# A Nanobody on a Bacterial DNA-Binding Domain, Residue by Residue

The surface covered here is mostly greasy: leucines on a strand and in a loop, two neighboring aromatics on a helix, and a second helix that ends in an arginine and a leucine. The target is an OmpR/PhoB-type domain-containing protein from the Patescibacteria group, and the binder is a nanobody. Domains of this type typically bind DNA.

Target sequence: MTGSRTQLHFEENQIFLADLGIDFYFTKGEKQVLKLLITQKPMLTTRTQIAEALWNHTNEDYTDWALDQAIKRLRSKLVRLGLTANYIKTAKGKGYYVAC

Starting nanobody: QVQLVESGGGLVQAGGSLRLSCTASGRTSSITVTAWFRQAPGKEREFLATVLLLVNETYYMDSVKGRFTISRDKGKNTVYLQMDSLKPEDTAVYYCTALERGGNAKLYWGQGTQVTVSS

Folding the sequences together gives this model.
């Protein structure tokens, strides 16, 4: 068995898990957050960057709680696709990242 | 380690129906997603529909929504694609795929089954 390649990746603004396009499963905001995490891995994506990806296209205010709930929902969606609960990792107090 | 066998393809007249089957064998308990693709001659592969097995939720591309339906028989490790209101543009080789749980990020493919829709 060869070593695992990147499970999630972007090609031409689409999210793939292996060869399966999975755009259908995510909201626009969720796709933008995943794009940041995947393209910046293994580097940190700050809480501010995530909030901008989720809400900058709206005039809505957001709270730390709303951001935490959005990440929790995103993690749940990834688990339903068969990834681990901590595929998106927490850098406590700073943000989130995906390991190589 | 997972093998997929499609069946049920064939020739059908426009407006007709066909049901494809995808039976999995091997380490089937590790499969979390099954999906259907098709490829017409000279065209790129097209994703059609998927079922997330862990939550039994289905998703369809707009081109087939309302005409194609996925169903499952858990006891037979089989996923079906019911295709209704078939059109000549549905002519293609249809592939079943399966995604394995965990970090190996491998998509298994069946050999494909030909569907031909005559006018």
């Amino acid at each position: 068995m060869t070593g695992s390649r990147t499970q999630l990746h972007f090609e031409e603004n689409q999210i793939f898990l292996a060869d399966l396009g999975i755009d259908f499963y995510f909201t626009k905001g969720e796709k933008q957050v995943l794009k940041l995490l995947i393209t910046q891995k293994p580097m940190l994506t700050t809480r501010t960057q995530i909030a901008e990806a989720l809400w900058n296209h709206t005039n809505e205010d957001y709270t730390d709680w709303a951001l935490d709930q959005a990440i929790k929902r995103l993690r749940s969606k990834l688990v339903r696709l068969g990834l681990t609960a901590n595929y998106i990792k927490t850098a406590k107090g700073k943000g989130y990242y995906v390991a190589c | 380690q997972v093998q997929l066998v499609e069946s049920g393809g064939g020739l059908v007249q426009a407006g007709g129906s066909l049901r494809l089957s995808c039976t999995a064998s091997g380490r089937t308990s590790s499969i979390t997603v099954t999906a259907w693709f098709r490829q017409a001659p000279g065209k790129e592969r097209e994703f059609l529909a998927t079922v997330l097995l862990l939550v039994n939720e289905t998703y369809y591309m707009d081109s087939v929504k309302g005409r194609f339906t996925i169903s499952r028989d858990k006891g037979k490790n089989t996923v079906y694609l019911q295709m209704d209101s078939l059109k000549p543009e549905d002519t293609a080789v249809y592939y079943c795929t399966a995604l394995e749980r965990g970090g190996n990020a491998k998509l298994y493919w069946g050999q494909g089954t030909q569907v031909t829709v005559s006018s």

Numbering simply runs along each chain, so it won't match standard antibody schemes. Everything below, structures and outcomes alike, is a computed prediction; no binding was measured.

In the starting model, the binder's CDR3 placed L99 on the target's L17 and L107 on D19 and L20. From CDR2, L52 met Y25 and L81, T50 and Y59 met F24, and L54 and V55 lay along R80. CDR1 added T32 and V33 near L81. Each variant is compared with the parent, meaning the best design up to that point.

## The leucines of CDR3 and CDR2

The first variant carried one substitution in CDR3, L99E, and was predicted to be worse than the parent. L99 had rested against the target's L17. The model gave no reliable placement for E99, but a likely reason is that a charged side chain is a poor match for a leucine. The parent stayed as it was.

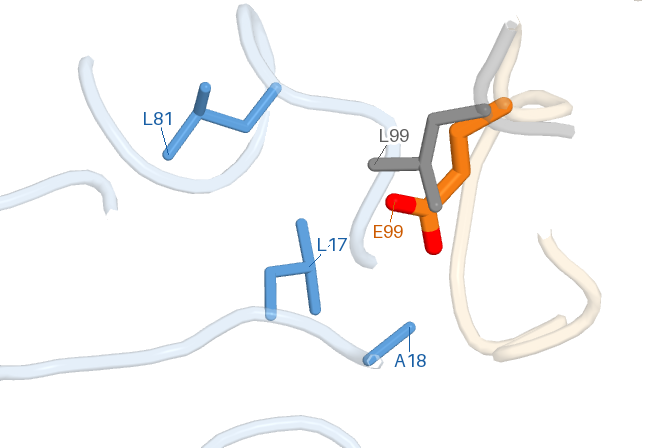
L99E laid onto the earlier design's pose, near target residues L17, A18 and L81 (old side chain gray, new one orange, target blue). Here and below, any dashes link polar atoms that lie close in one sampled model; the text counts only contacts that most of the models share.

Next came a CDR2 pair, L52M/V55P, and its predicted binding outcome against the parent was a loss. L52 had touched Y25 and L81 on the target, while V55 had touched R80. Neither new residue could be placed with confidence, so the contacts don't show which substitution did the harm. The parent was kept.

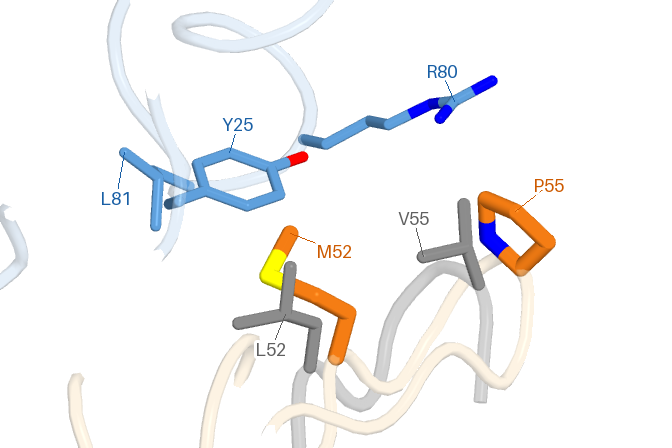
L52M/V55P near target residues Y25, R80 and L81.

L52Y/N104F joined a CDR2 substitution to one in CDR3. Per the model, it probably impairs recognition of the target. L52 again started on Y25 and L81, whereas N104 had no steady partner. Tyrosine is much bulkier than leucine and may not have fitted, but neither new side chain was placed reliably, and the two effects can't be separated. The parent was unchanged.

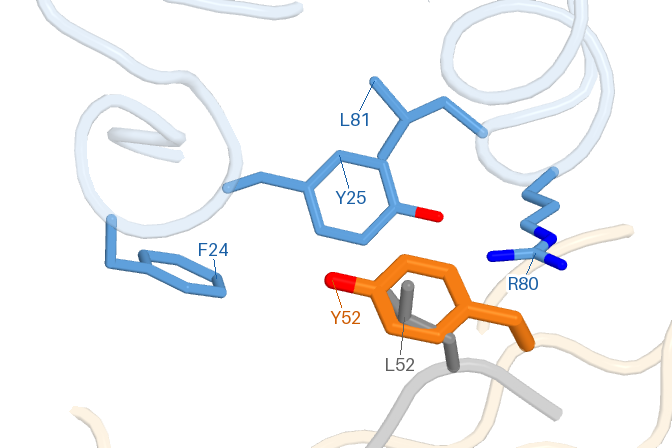
L52Y near target residues F24, Y25, R80 and L81.

## CDR3 beside G82, CDR2 beside R80

R101L/K106Y changed two positively charged CDR3 residues, and it was predicted to strengthen binding to the target relative to the parent. R101 had sat against G82; L101 kept that contact and added L17, a plausible gain from matching one apolar side chain with another. Residue 106 only grazed A18 before and after. V33 shifted from L81 to L20, while F47 lost L20 and L54 lost its firm contact with R80. Both substitutions were carried forward, though their shares of the credit are unknown.

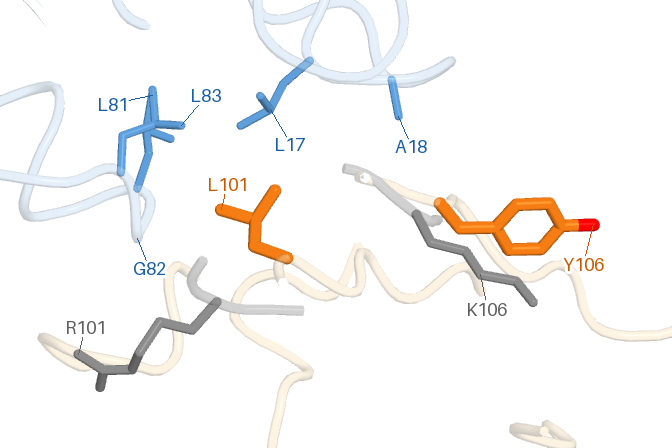
R101L/K106Y near target residues L17, A18, L81, G82 and L83.

L54E/E57P altered CDR2 near the target's R80, and was predicted to destabilize the complex severely compared with the parent. L54 had made only light contact with V79 through G82, but E57 had formed a salt bridge with R80. Proline has no charge to keep that bridge, which probably contributed. Neither new residue was placed confidently, and the parent stood.

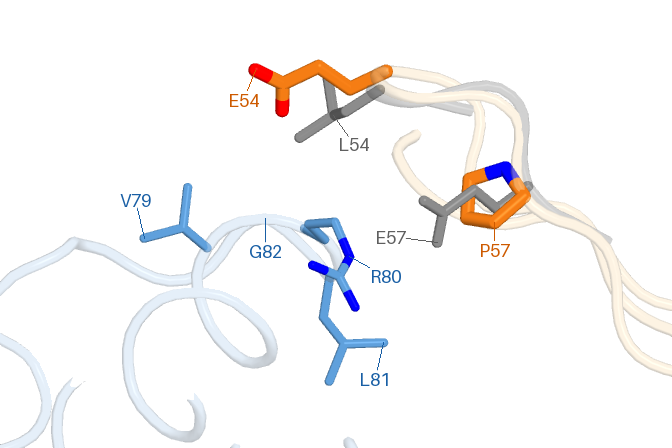
L54E/E57P laid onto the earlier design's pose, near target residues V79, R80, L81 and G82.

## CDR1, CDR3 and the aromatic pair

V33I/N104T paired a CDR1 substitution with one in CDR3, and the model scored it better than the parent. I33 stayed on L20, perhaps filling the space a little more fully with its extra carbon. Residue 104 moved from light contact with G3 and T6 to light contact with S4 and R5, and L101 gained L83. Both substitutions joined the parent, with the credit again undivided.

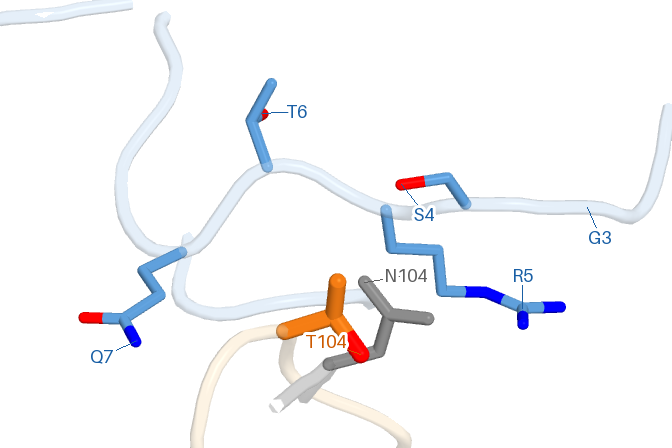
N104T near target residues G3, S4, R5, T6 and Q7.

Y59K, a single CDR2 substitution, gave a predicted loss against the parent. Y59 had lain on the target's F24 and Y25, and K59 still touched both. What went missing was the aromatic ring, probably the better partner for two aromatic residues. E57 picked up a hydrogen bond to Y25, but L101 lost L83. The parent kept its tyrosine.

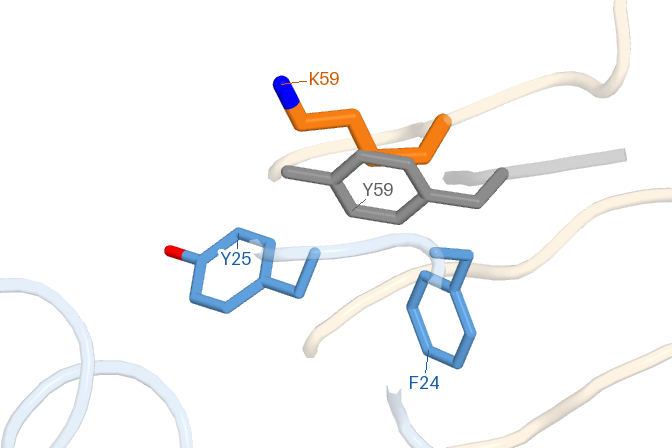
Y59K near target residues F24 and Y25.

T50K/A105P combined CDR2 and CDR3. Per the model, it very probably impairs recognition of the target, falling far below the parent. T50 had rested against F24, and A105 had lightly touched R5, T6, Q7 and A18. Lysine would bring a charge to an aromatic neighbor, a plausible problem, but neither replacement was placed reliably and the blame can't be assigned. Neither was adopted.

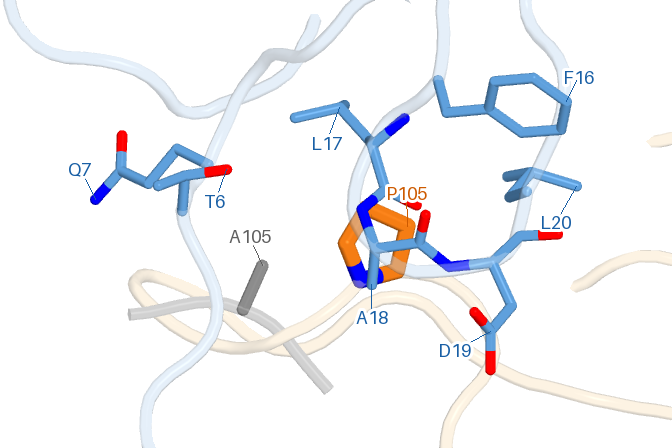
A105P laid onto the earlier design's pose, near target residues T6, Q7, F16, L17, A18, D19 and L20.

## CDR3 along the target's first residues

T104Y was predicted to leave binding about equal to the parent's. T104 had only grazed S4 and R5, while Y104 lay on M1, G3 and S4, and its backbone hydrogen-bonded to T6. G102 and G103 also gained backbone hydrogen bonds to T6, and L99 reached L20, but L101 lost L83. Why so many new contacts brought no predicted gain is not clear from the model. The parent kept T104.

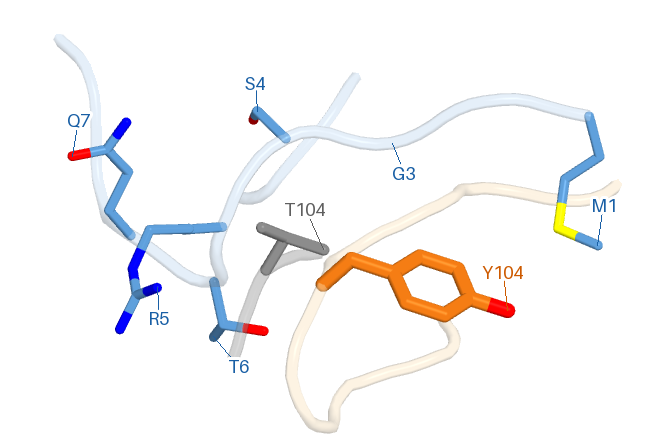
T104Y near target residues M1, G3, S4, R5, T6 and Q7.

I33V/Y106K touched CDR1 and CDR3, and it was predicted to destabilize the complex relative to the parent. V33 stayed on L20 with a slightly smaller side chain. Y106 had brushed R5 and A18; K106 kept only A18, possibly because two positive charges repel. L101 also lost L83. The pair can't be untangled, and the parent was retained.

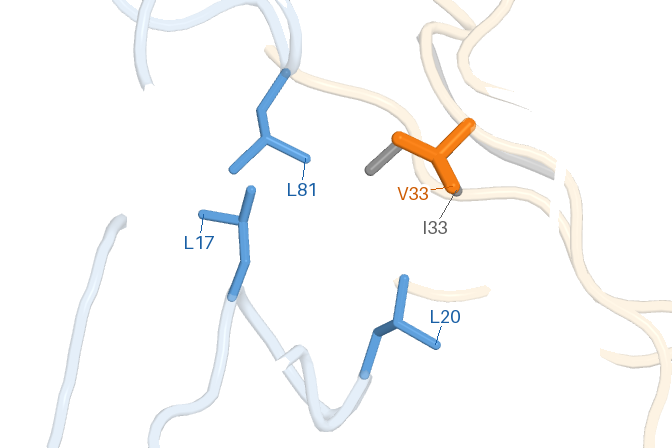
I33V near target residues L17, L20 and L81.

## R80 and the A18–L20 loop

V55R, alone in CDR2, was predicted to be worse than the parent. V55 had lain against the target's R80, and R55 still did, but now with like charges close together. That repulsion is the likely reason. The valine stayed.

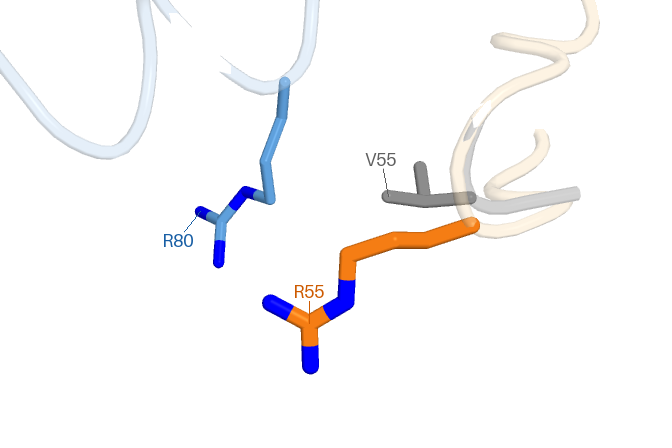
V55R near target residue R80.

A105D/L107F changed two CDR3 residues, and the predicted outcome against the parent was a large loss. D105 kept slight contact with Q7 and A18 but no longer reached R5 or T6. F107 stayed on D19 and L20, as L107 had been, and L101 lost L83. Aspartate puts a charge where a small apolar side chain had been, which may have hurt, but phenylalanine's extra bulk can't be ruled out. The parent held.

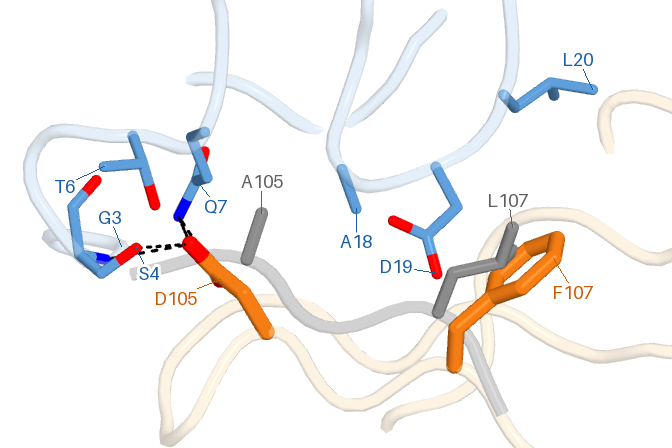
A105D/L107F near target residues G3, S4, T6, Q7, A18, D19 and L20.

## The middle of CDR3

L101D was a single substitution. Per the model, it very probably impairs recognition of the target, ending far below the parent. L101 had rested on L17, G82 and L83. D101 gave these up for a hydrogen bond to T6, and T32 lost its hydrogen bond to the backbone of L81. Putting a charge in an apolar spot probably cost more than the new bond returned. The parent kept L101.

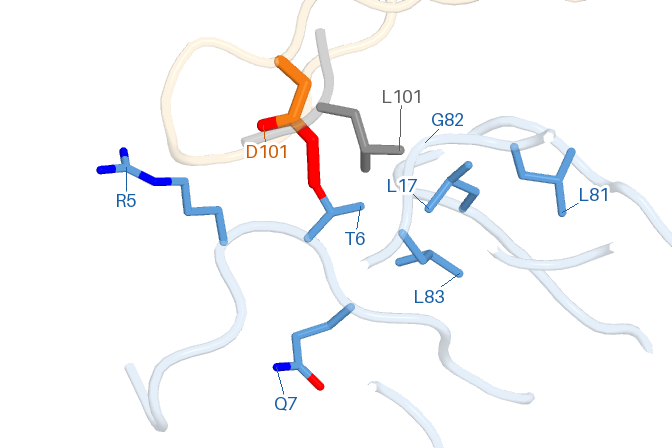
L101D near target residues R5, T6, Q7, L17, L81, G82 and L83.

Y106R was predicted to weaken binding to the target compared with the parent. Y106 had lightly touched R5 and A18, while R106 touched only A18, and L101 lost L83. As with lysine here, a positive charge near R5 is a plausible handicap, this time with no second substitution to confuse matters. Y106 remained.

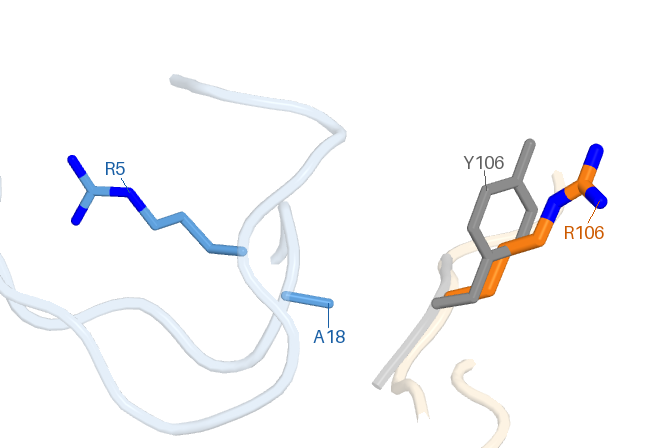
Y106R near target residues R5 and A18.

G102T was predicted to stabilize the complex relative to the parent. The backbone of G102 had hydrogen-bonded to Q7; T102 lost that bond and merely brushed R5. The gains lay elsewhere: E100 formed a salt bridge with R5, T104 hydrogen-bonded to R5, and Y95 reached M1. The pairing of opposite charges may explain much of the improvement. G102T was carried forward.

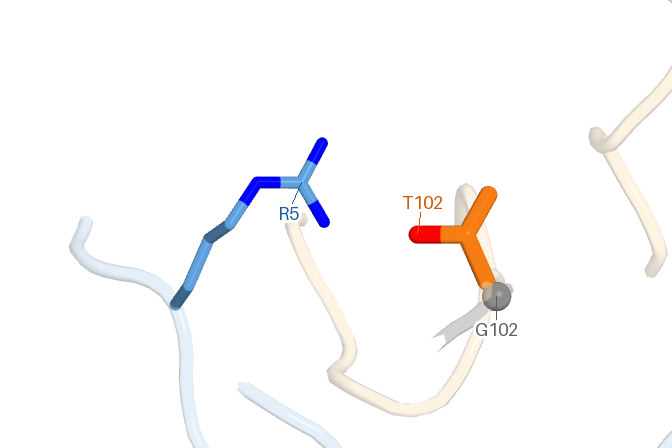
G102T near target residue R5.

## CDR2 and CDR3 in combination

L53N/T104Y was predicted to be far worse than the parent. Residue 53 had no steady target contact before or after. T104 had hydrogen-bonded to R5 and touched T6, whereas Y104 lay on S4 and R5. L101 gained T6 and A105 gained a backbone bond to S4, but F47 lost L20, Y95 lost M1 and E100 lost its salt bridge with R5. That last loss may matter most, though neither substitution can be singled out. The parent was kept.

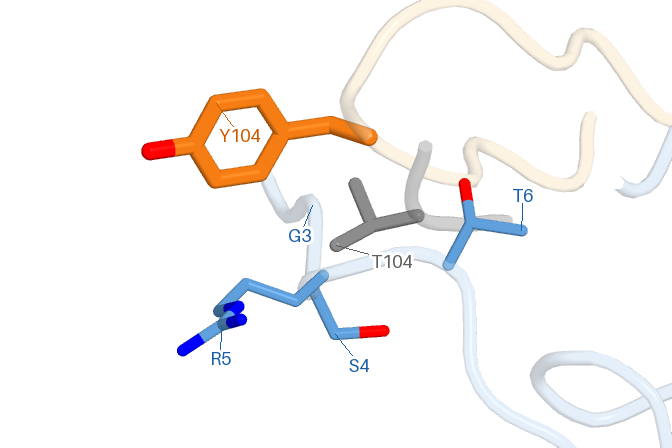
T104Y, with the old binder laid onto the new pose, near target residues G3, S4, R5 and T6.

V55Y/T104V gave a predicted loss against the parent. Y55 stayed on R80, as V55 had been. V104 only skimmed R5 and Q7, since valine's side chain cannot hydrogen-bond as threonine's can. The E100–R5 salt bridge, the Y95 contact with M1 and a backbone bond from A105 to T6 also disappeared. Neither substitution was adopted.

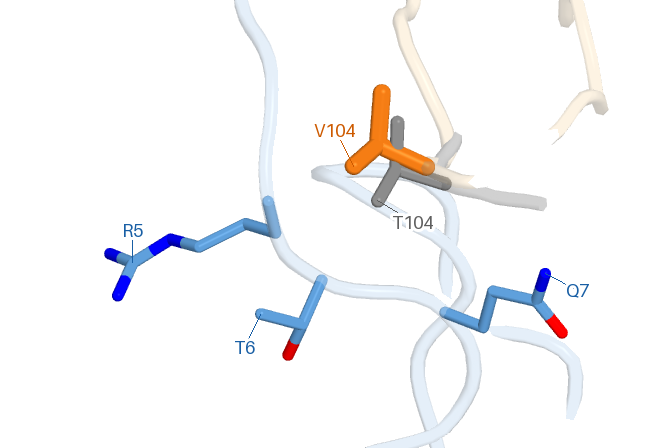
T104V near target residues R5, T6 and Q7.

L54Q/V55Q put two polar residues in CDR2. Per the model, it very probably impairs recognition, far more than a slight setback from the parent. Q54 kept only a faint contact with R80, having lost V79, L81 and G82. Q55 stayed on R80 and even hydrogen-bonded to its backbone. Swapping two apolar side chains for polar ones probably cost more than that bond gave back. The parent stood.

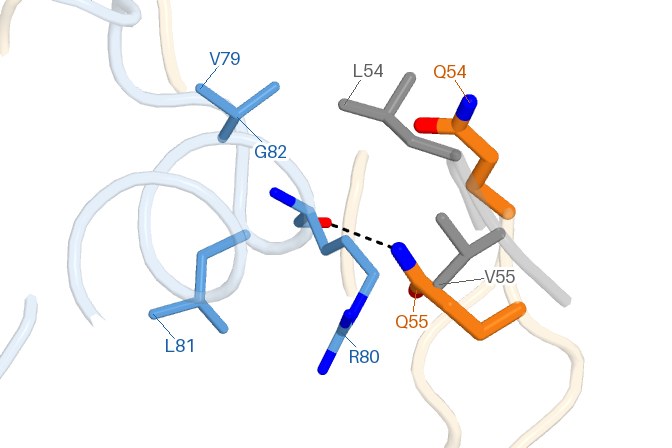
L54Q/V55Q near target residues V79, R80, L81 and G82.

L101I/G103Y, both in CDR3, was predicted to weaken binding to the target relative to the parent. I101 held G82 and gained L17 but lost L83, and the backbone of Y103 hydrogen-bonded to Q7. Meanwhile Y95 lost M1, and both E100 and T104 lost their bonds to R5. Losing those polar partners is a plausible reason, but the pair leaves its source open. The parent was unchanged.

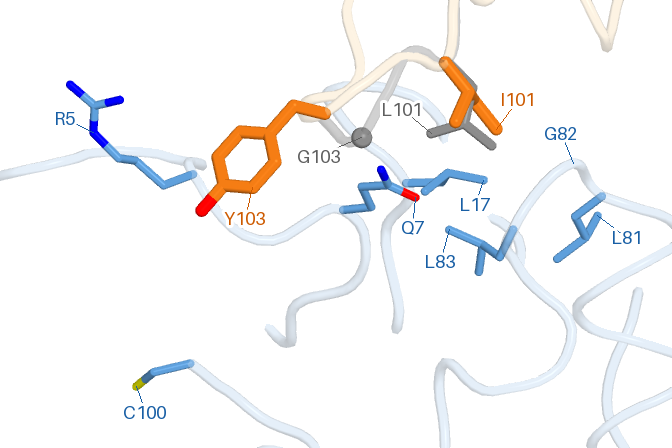
L101I/G103Y near target residues R5, Q7, L17, L81, G82, L83 and C100.

## What this target wants from a binder

The best design was therefore the start plus V33I, R101L, G102T, N104T and K106Y. It was predicted to be far better than the start, with moderate confidence in its modelled interface.

Final nanobody: QVQLVESGGGLVQAGGSLRLSCTASGRTSSITITAWFRQAPGKEREFLATVLLLVNETYYMDSVKGRFTISRDKGKNTVYLQMDSLKPEDTAVYYCTALELTGTAYLYWGQGTQVTVSS

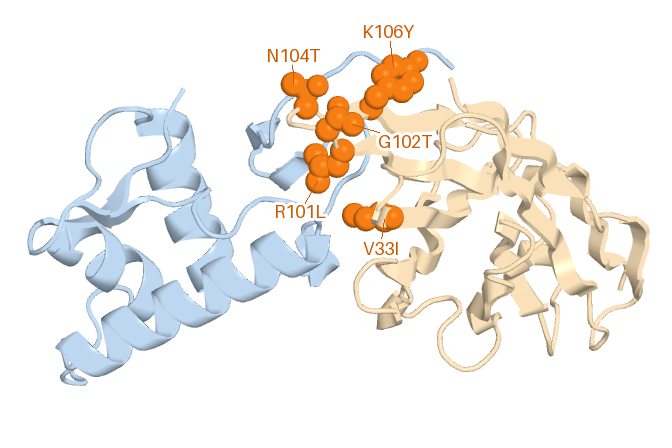
The whole final complex, with the target pale blue, the binder pale orange and the side chains that differ from the start as orange spheres.

The predictions favor apolar side chains over the target's leucines. At 99 and 101, leucine faces L17, G82 and L83, and an acid at either position was predicted to hurt. At 59, an aromatic suits F24 and Y25 better than lysine. L52 and L107 also look worth keeping, although they were only changed alongside other residues, as was position 33, where isoleucine appeared in the better pair and valine in the worse.

The target's two arginines call for care. Near R80, a small apolar residue at 55 is favored and a positive charge is best avoided; E57 offers a matching negative charge, though its value was never isolated. Near R5, the favored set is E100 for a salt bridge, threonine at 102 and 104, and tyrosine rather than arginine at 106. Tyrosine at 104 was neutral alone before G102T, and its later failure came with L53N.

Finally, new contacts alone are a weak guide. Several variants gained hydrogen bonds and were still predicted to bind worse, often when apolar contacts or the bonds to R5 were lost.